The target, a DUF86 domain-containing protein: MADDIKKFLQDILTCVVSIDIHLQNKRDYNLYTSNITIQRTVERELEIIGEAMNRVLLLKPDIEISFARIIVDLRNKVIHAYDAVNNDSIWKIIIKDIPILKAEVEALLKK

The starting antibody Fv: VH: QVQLQQSGAELSKPGASVKMSCKASGYTFTGYPMHWIKQRPGQGLEWIGYIQALFNYIEYNQNFKDKATLTADKSSSTAYMELSSLTSEDSAVYYCARLRIWEDYWGQGTTLTVSS VL: DIQLTQSPSSLAVSAGDNVTMSCKSSQSLVYSYTDVDYLAWYQQKPGQSPKLLIYWASTRASGVPDRFTGSGSGTDFTLTISRVQVEDLAIYYCHQDLIRDTFGGGTKLEIK

Co-folded model of the target and the binder:
């Protein structure tokens, strides 16, 4: 695996761990929706994940990551949104999509 | 290959409880929520809820929050559903399923019969 | 919560006919980040588990024949089956997973 791809995949995992820390190692919807600092920080982590994923796709467009395009599209929406990002949509991604991404990136990094 | 193997048919009495299982193989169990769906004879599909085992995070259909309890055992890659205070209305086939956008995998279903 | 209403509840046609069935949602199913509808169609043949046919309103799942066509957007969706075959005998359900999960009541297709 190219060193640049490995670095970006590792950056993705670092951000996934950071999301867990910002969410206090819980998945509590009320905590997330009542705390704007957590919301902004999680949105920033998702933005970094999307940028790293975009860089991976530029280097290896056929990489086996199921939701890569969805993750990049999320980054684009977060960057350009002046309207509030929909918290329910972010929450769905955190519960359903991030665990799939984590599992697939971990598998790729094991070689 | 992804497989969901459900526990066998159940015959129960009104007022009892039953716990059925769904053993997953062929994928990272904690990567995907496990859904449960009810289907009474000759009737449509009713979504019960899902469990994301990675976080022990559970979403319920409001109609089932006092009827069903979803749990999972990460070490055995097995999801469970317990139904309490059984009535004849609980007689149905119950499916577990891994449902995500362009892919679906379904268990074979567990038939529950509640007879007086 | 989101309600899905399917019509008709049943229909009977001859092999070779074209059929359409409707699913209406109480709310828009468009996911704002991707601008696609989180509406799926499932087929359930007698005695079998359901099987995904269509996702994102109009994209066929792997292995699904091209005679199955999904269309519509927002709140109004249609499944079309062209040149219906005997093996298409099933109940068809629409499904949304934008806000929790909901199934429609189903449309039963019978072949004369």
């Amino acid at each position: 695996m190219a060193d640049d791809i490995k670095k970006f995949l590792q950056d993705i995992l670092t951000c996934v761990v950071s999301i867990d820390i910002h969410l206090q190692n819980k998945r509590d919807y009320n905590l997330y929706t009542s705390n704007i600092t957590i919301q902004r920080t999680v949105e920033r982590e998702l933005e970094i994940i999307g940028e790293a994923m975009n860089r991976v796709l530029l280097l290896k467009p056929d990489i086996e990551i199921s939701f890569a395009r969805i993750i990049v599209d999320l980054r684009n929406k977060v960057i350009h949104a002046y309207d509030a990002v929909n918290n329910d949509s972010i929450w769905k991604i955190i519960i359903k999509d991030i665990p799939i991404l984590k599992a697939e990136v971990e598998a790729l990094l094991k070689k | 290959q992804v497989q969901l193997q459900q526990s066998g048919a159940e015959l129960s009495k009104p007022g009892a409880s039953v716990k059925m299982s769904c053993k997953a193989s062929g994928y990272t169990f904690t990567g995907y929520p496990m859904h449960w769906i009810k289907q009474r004879p000759g009737q449509g599909l009713e979504w019960i809820g899902y469990i994301q085992a990675l976080f022990n995070y559970i979403e319920y259909n409001q109609n089932f929050k006092d009827k069903a309890t979803l749990t999972a055992d990460k070490s055995s890659s097995t999801a469970y559903m317990e139904l309490s205070s059984l009535t004849s209305e609980d007689s149905a086939v119950y499916y577990c399923a891994r449902l995500r956008i362009w892919e679906d995998y379904w268990g074979q279903g567990t038939t529950l019969t509640v007879s007086s | 919560d989101i309600q899905l209403t399917q019509s008709p509840s049943s229909l009977a046609v001859s092999a070779g006919d074209n059929v359409t069935m409707s699913c209406k949602s109480s709310q828009s199913l468009v996911y704002s980040y991707t601008d696609v509808d989180y509406l799926a169609w499932y087929q359930q043949k007698p005695g079998q588990s359901p099987k995904l046919l269509i996702y994102w309103a109009s994209t066929r799942a792997s292995g699904v024949p091209d005679r199955f066509t999904g269309s519509g957007s927002g709140t109004d969706f249609t499944l079309t089956i062209s040149r219906v075959q005997v093996e298409d005998l099933a109940i068809y359900y629409c499904h949304q997973d934008l806000i929790r999960d909901t199934f429609g009541g189903g449309t039963k297709l019978e072949i004369k």

The site is largely helical. The heavy chain covers target Phe67, Trp91 and much of Ile95 to Ile100, while the light chain meets target Ile70, Leu74, Lys77, Ser89 and Ile93. Numbering is sequential along each chain, and residues not marked heavy or light belong to the target. All structures and binding changes come from computation, not experiment. Each variant is compared with the template, the best design so far.

Replacing heavy Ile101 with Tyr and light Tyr31 with His is predicted to stabilize the complex. The tyrosine keeps the Phe67 contact and hydrogen-bonds to Asp97, which isoleucine cannot do. The histidine stays against Ser89 and Ile93 and adds a bond to the Ser89 backbone. Either could contribute, and both enter the template.

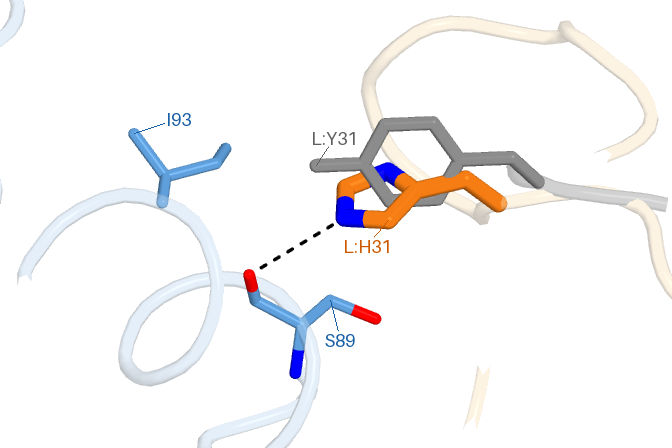
Light Tyr31 to His, with the old side chain gray, the new one orange, and target Ser89 and Ile93 blue. The close-ups each come from a single predicted structure, whose polar contacts are dashed; the description keeps to bonds found in a majority of the models.

Heavy Tyr101 to Asn leaves predicted affinity about level. The shorter side chain loses Phe67 and Asp97, suggesting that these contacts are dispensable. The template keeps tyrosine.

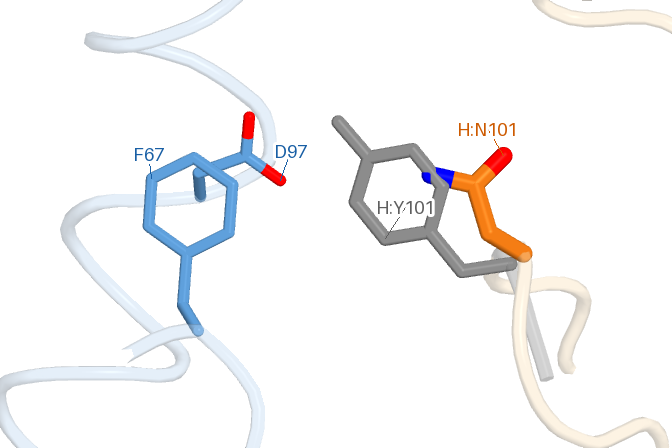
Heavy Tyr101 to Asn, beside Phe67 and Asp97.

A variant combining heavy Thr28 to Ile, heavy Tyr50 to Ser, light Tyr33 to His and light Asp97 to Tyr scores below the template. The antibody shifts, and the small serine gives up the ring's contacts with Ile95 and Lys96, one plausible cost.

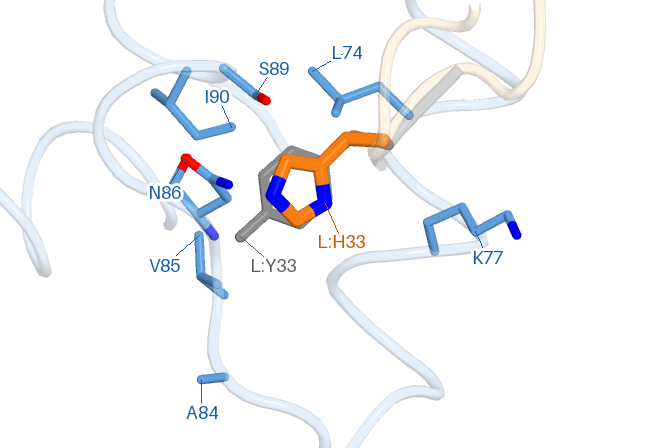
Light Tyr33 to His, near Leu74, Lys77 and Asn86.

Heavy Phe55 to Tyr makes little difference to computed binding and is not kept. The ring still lies against Arg27, Ile95 and Pro99. Its hydroxyl bonds to Arg27, perhaps merely replacing a bond to water.

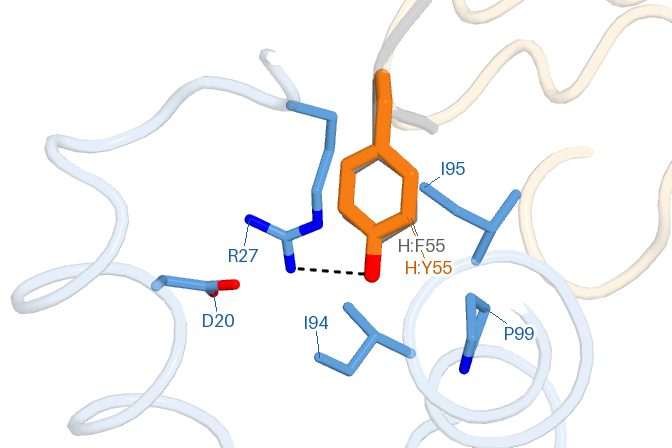
Heavy Phe55 to Tyr, with Arg27, Ile95 and Pro99.

Light His31 to Val with light Tyr33 to Leu scores about level with the template, which stands. Valine loses the Ser89 backbone bond, while leucine finds nonpolar partners in Leu74, Val78 and Ile90, so the effects may offset each other.

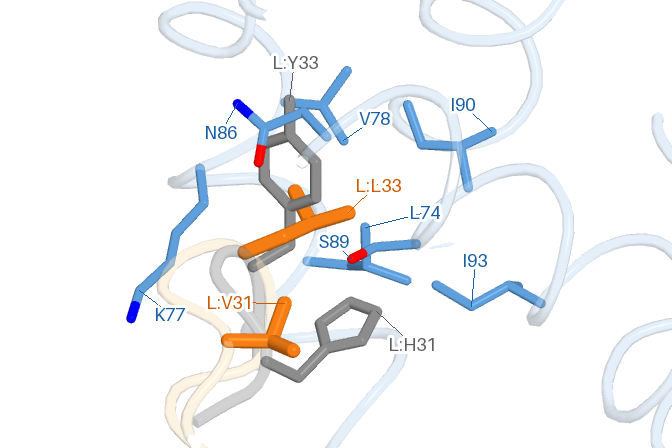
Light Tyr33 to Leu and light His31 to Val, near Leu74, Val78 and Ser89.

With heavy Tyr32 to Leu, predicted affinity rises. Both side chains touch Ile100, but the smaller, aliphatic leucine may let neighboring loops settle differently. Heavy Gln52 gains a hydrogen bond to the Ile95 backbone, and heavy Arg100 leaves the like charge of Lys96, trading its Asp97 salt bridge for a bond to Ser66. Leucine joins the template.

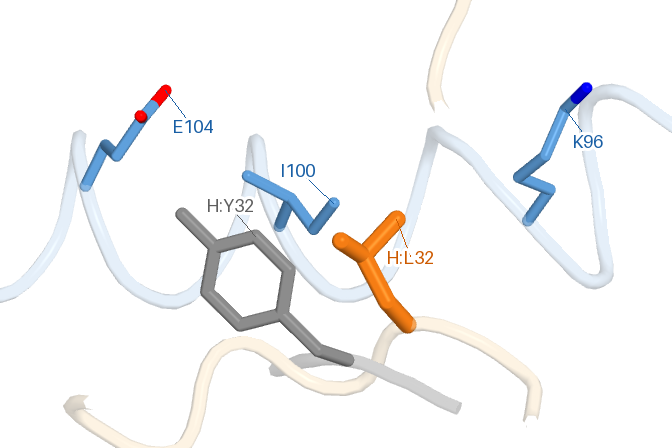
Heavy Tyr32 to Leu, beside Lys96 and Ile100.

Together, heavy Thr30 to Asn, heavy Gln52 to Ile, light His31 to Ala and light Ser32 to Thr are predicted to destabilize the complex severely. Isoleucine and alanine side chains cannot hydrogen-bond to the backbone at Ile95 and Ser89, which may contribute, and the antibody moves on the site.

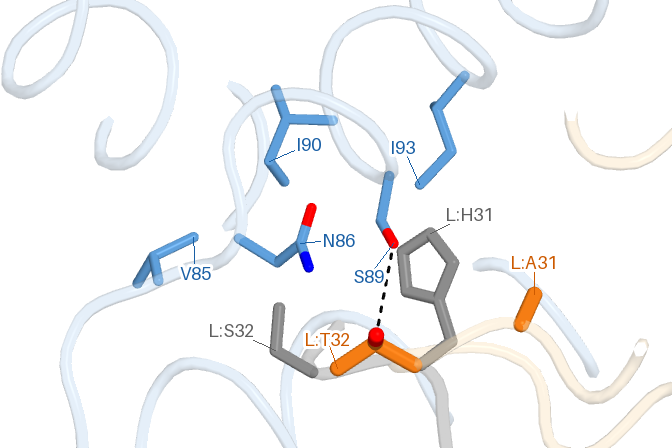
Light Ser32 to Thr and light His31 to Ala, near Asn86, Ser89 and Ile93.

Light His31 to Val, light Thr34 to Trp, light Ile99 to Lys and light Asp101 to Trp send computed binding sharply down. No reliable complex emerges. Possible causes include added bulk where threonine met Ile70 and loss of the aspartate's salt bridge to Lys92.

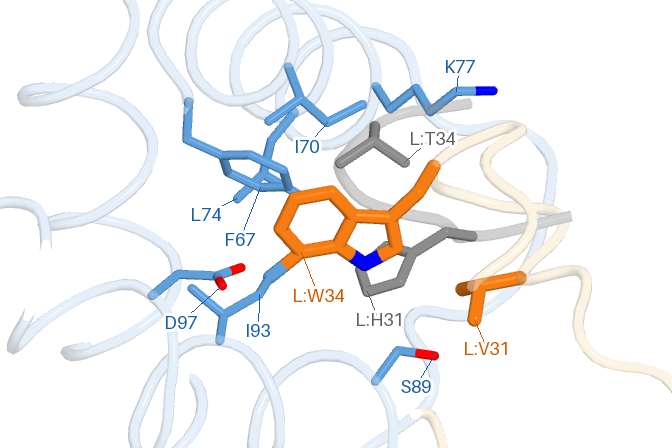
Light Thr34 to Trp and light His31 to Val, with Ile70, Leu74 and Ser89.

The variant with heavy Gln52 to Val, heavy Trp102 to Gln, light Tyr38 to Ile and light Ile99 to Leu is predicted to bind far worse. The antibody is displaced, and valine lacks the Ile95 backbone bond. The new glutamine bonds to Ser66 but probably cannot replace tryptophan's broad coverage of Ser66, Arg69 and Ile70.

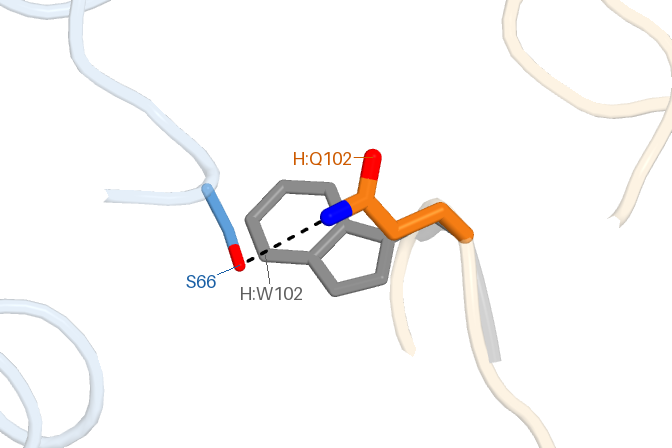
Heavy Trp102 to Gln beside Ser66, with the template superimposed on the variant's placement.

Heavy Leu99 to Ser scores far below the template. Leucine only grazes Lys96 and serine makes no lasting contact, so direct contacts explain little. The leucine may instead support its loop, since neighboring heavy Arg100 leaves Ser66 and Ile100 and returns to Lys96 and Asp97.

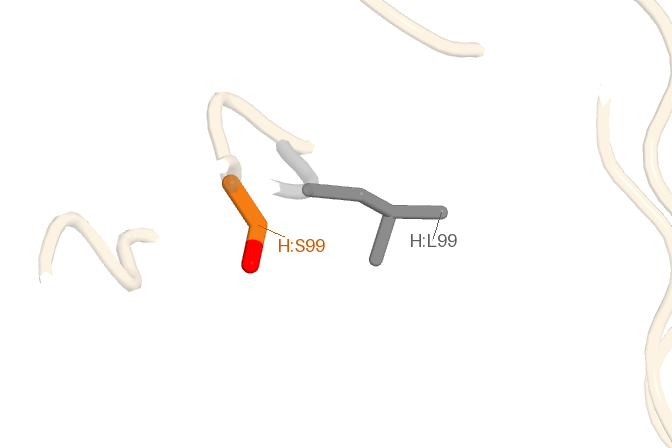
Heavy Leu99 to Ser, with no target residue near enough to draw.

On changing heavy Leu54 to Tyr, predicted affinity falls. Tyrosine retains Pro99 and adds a hydrogen bond to Lys102, but Lys96 loses heavy Pro33 and switches its salt bridge from light Asp97 to light Asp101. The larger ring may disturb the wider fit.

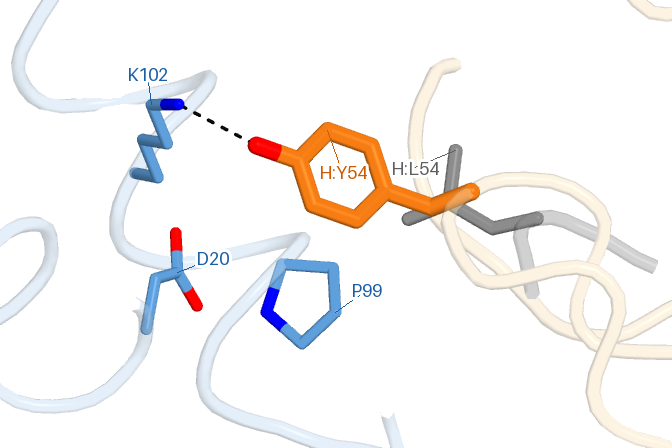
Heavy Leu54 to Tyr, near Asp20, Pro99 and Lys102.

Combining heavy Gly31 to Phe, heavy Gln52 to Ser, heavy Leu99 to Ile and light Asp101 to Leu is predicted to destabilize the complex greatly. The antibody's placement is uncertain. Bulk in place of glycine, a shortened glutamine and the missing charge opposite Lys92 are all candidate causes.

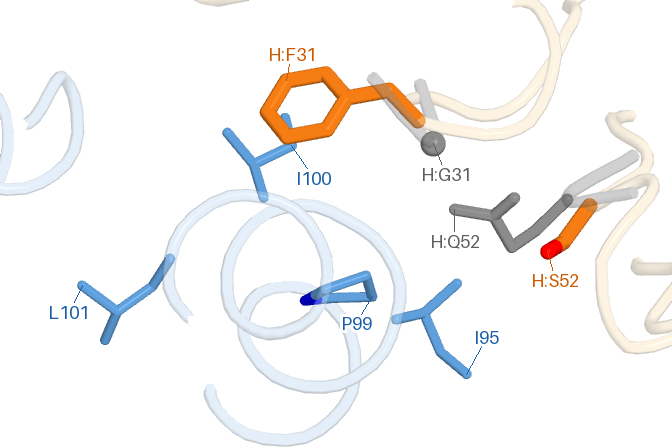
Heavy Gly31 to Phe and heavy Gln52 to Ser, superimposed on the template's placement near Ile95 and Pro99.

For heavy Thr30 to Leu, light Tyr33 to Asn, light Tyr38 to Leu and light Tyr55 to Gln, computed binding goes down steeply. There is no dependable structure to interpret. In the template, light Tyr33 touches Leu46 and Leu74, and light Tyr55, in the framework, bonds to Arg69. Shorter side chains may not reach these partners.

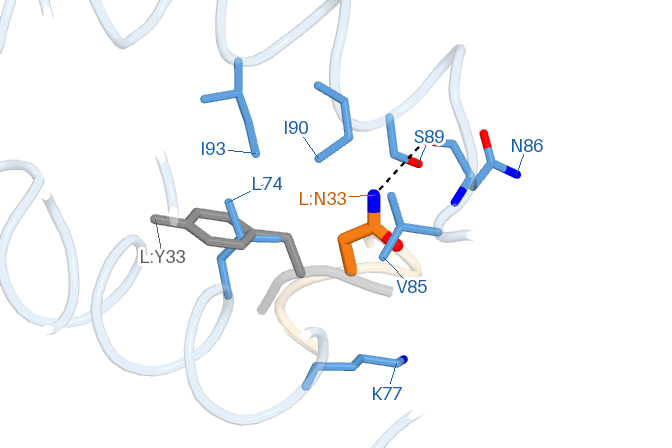
Light Tyr33 to Asn, with Leu74, Lys77 and Ile90.

Returning light His31 to Tyr alongside light Val36 to Leu makes predicted affinity fall sharply. Tyrosine preserves histidine's contacts with Ser89 and Ile93, and leucine gains Ile70, so local contacts do not explain the loss. Farther away, heavy Arg100 releases Ser66, and Lys96 again exchanges light Asp97 for light Asp101.

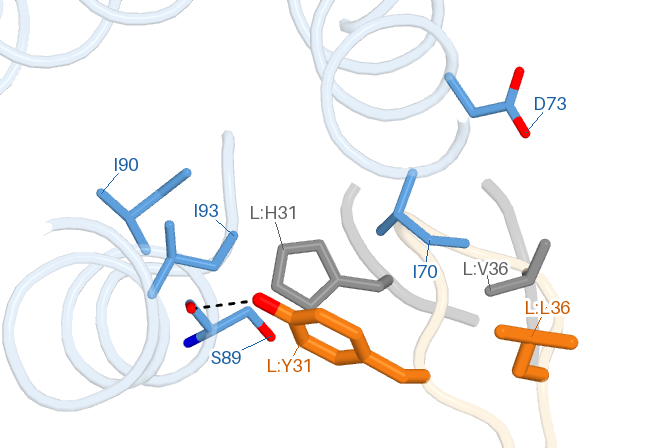
Light His31 to Tyr and light Val36 to Leu, near Ile70, Ser89 and Ile93.

A variant carrying heavy Leu32 to Met, heavy Gln52 to Val, light Tyr38 to Asn and light Asp101 to Asn is predicted to bind much worse. It cannot be placed reliably. Removing the groups that bond to the Ile95 backbone and pair with Lys92 may contribute.

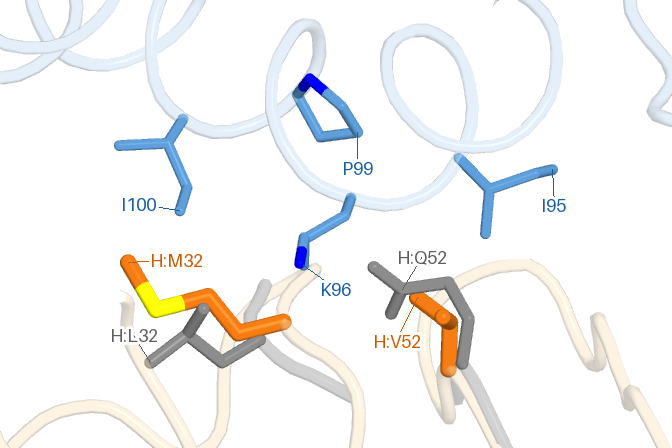
Heavy Leu32 to Met and heavy Gln52 to Val, superimposed on the template's placement near Ile95 and Ile100.

Heavy Trp102 to Tyr, light His31 to Tyr, light Tyr33 to Leu and light Ile99 to Gly together score far below the template. The ring replacing tryptophan bonds to Glu104 but loses Arg69 and Ile70, and glycine loses Asp88. The antibody shifts and heavy Gln52 leaves Ile95, suggesting a widespread disturbance.

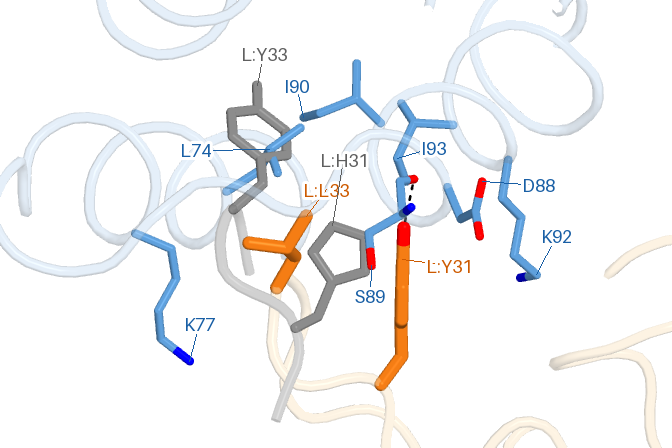
Light Tyr33 to Leu and light His31 to Tyr, with Leu74, Ser89 and Ile93.

With heavy Leu32 to Val, heavy Pro33 to Leu, heavy Glu103 to Ser and light Val36 to Gln, computed binding goes up. Valine and leucine retain the contacts with Ile100 and Lys96, respectively, while the other two positions remain without steady contact. The gain may be indirect: the antibody resettles, heavy Phe55 moves from Pro99 to Asn25 and Lys26, and heavy Arg100 bonds to the Lys96 backbone. No replacement can be singled out, and all four are kept.

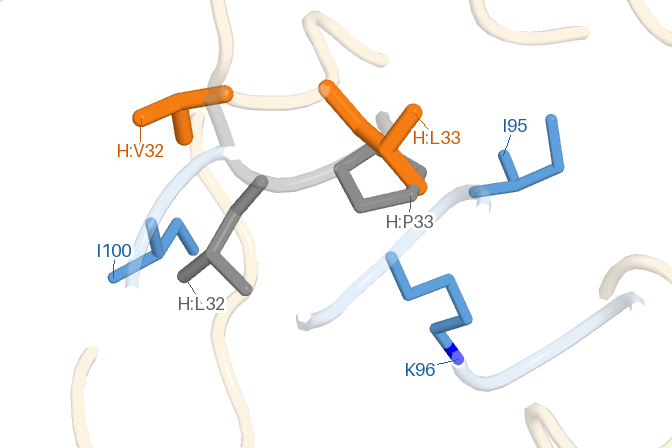
Heavy Pro33 to Leu and heavy Leu32 to Val, near Ile95, Lys96 and Ile100.

This variant is the best overall and is predicted to bind far better than the starting antibody: VH: QVQLQQSGAELSKPGASVKMSCKASGYTFTGVLMHWIKQRPGQGLEWIGYIQALFNYIEYNQNFKDKATLTADKSSSTAYMELSSLTSEDSAVYYCARLRYWSDYWGQGTTLTVSS VL: DIQLTQSPSSLAVSAGDNVTMSCKSSQSLVHSYTDQDYLAWYQQKPGQSPKLLIYWASTRASGVPDRFTGSGSGTDFTLTISRVQVEDLAIYYCHQDLIRDTFGGGTKLEIK

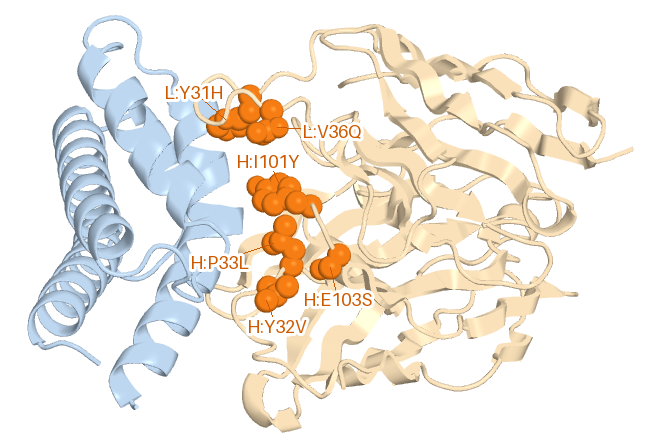
The final complex, with the target pale blue, the antibody pale orange, and side chains that differ from the start as orange spheres.

The predictions favor aliphatic side chains at heavy 32 and 33, against Ile100 and Lys96, although only heavy 32 is tested alone. Aromatic heavy Phe55 and heavy Tyr57 cover the Arg27 region, heavy Trp102 meets Phe67, and light Tyr33 spans the patch around Leu74 and Ile90. Heavy Gln52 and light His31 supply hydrogen bonds to the target backbone. Light Asp35, light Asp97 and heavy Arg100 complement the charges of Lys77, Lys96 and Asp97, respectively. Heavy 55 tolerates tyrosine, and heavy 101 tolerates asparagine.

The predictions disfavor serine at heavy 99 and tyrosine at heavy 54. Combined replacements also argue, less directly, for preserving heavy Gln52, heavy Trp102, light Tyr38 and light Asp101. On this target, an added hydrogen bond is not enough to raise predicted affinity, and the fit of the loops appears to matter more.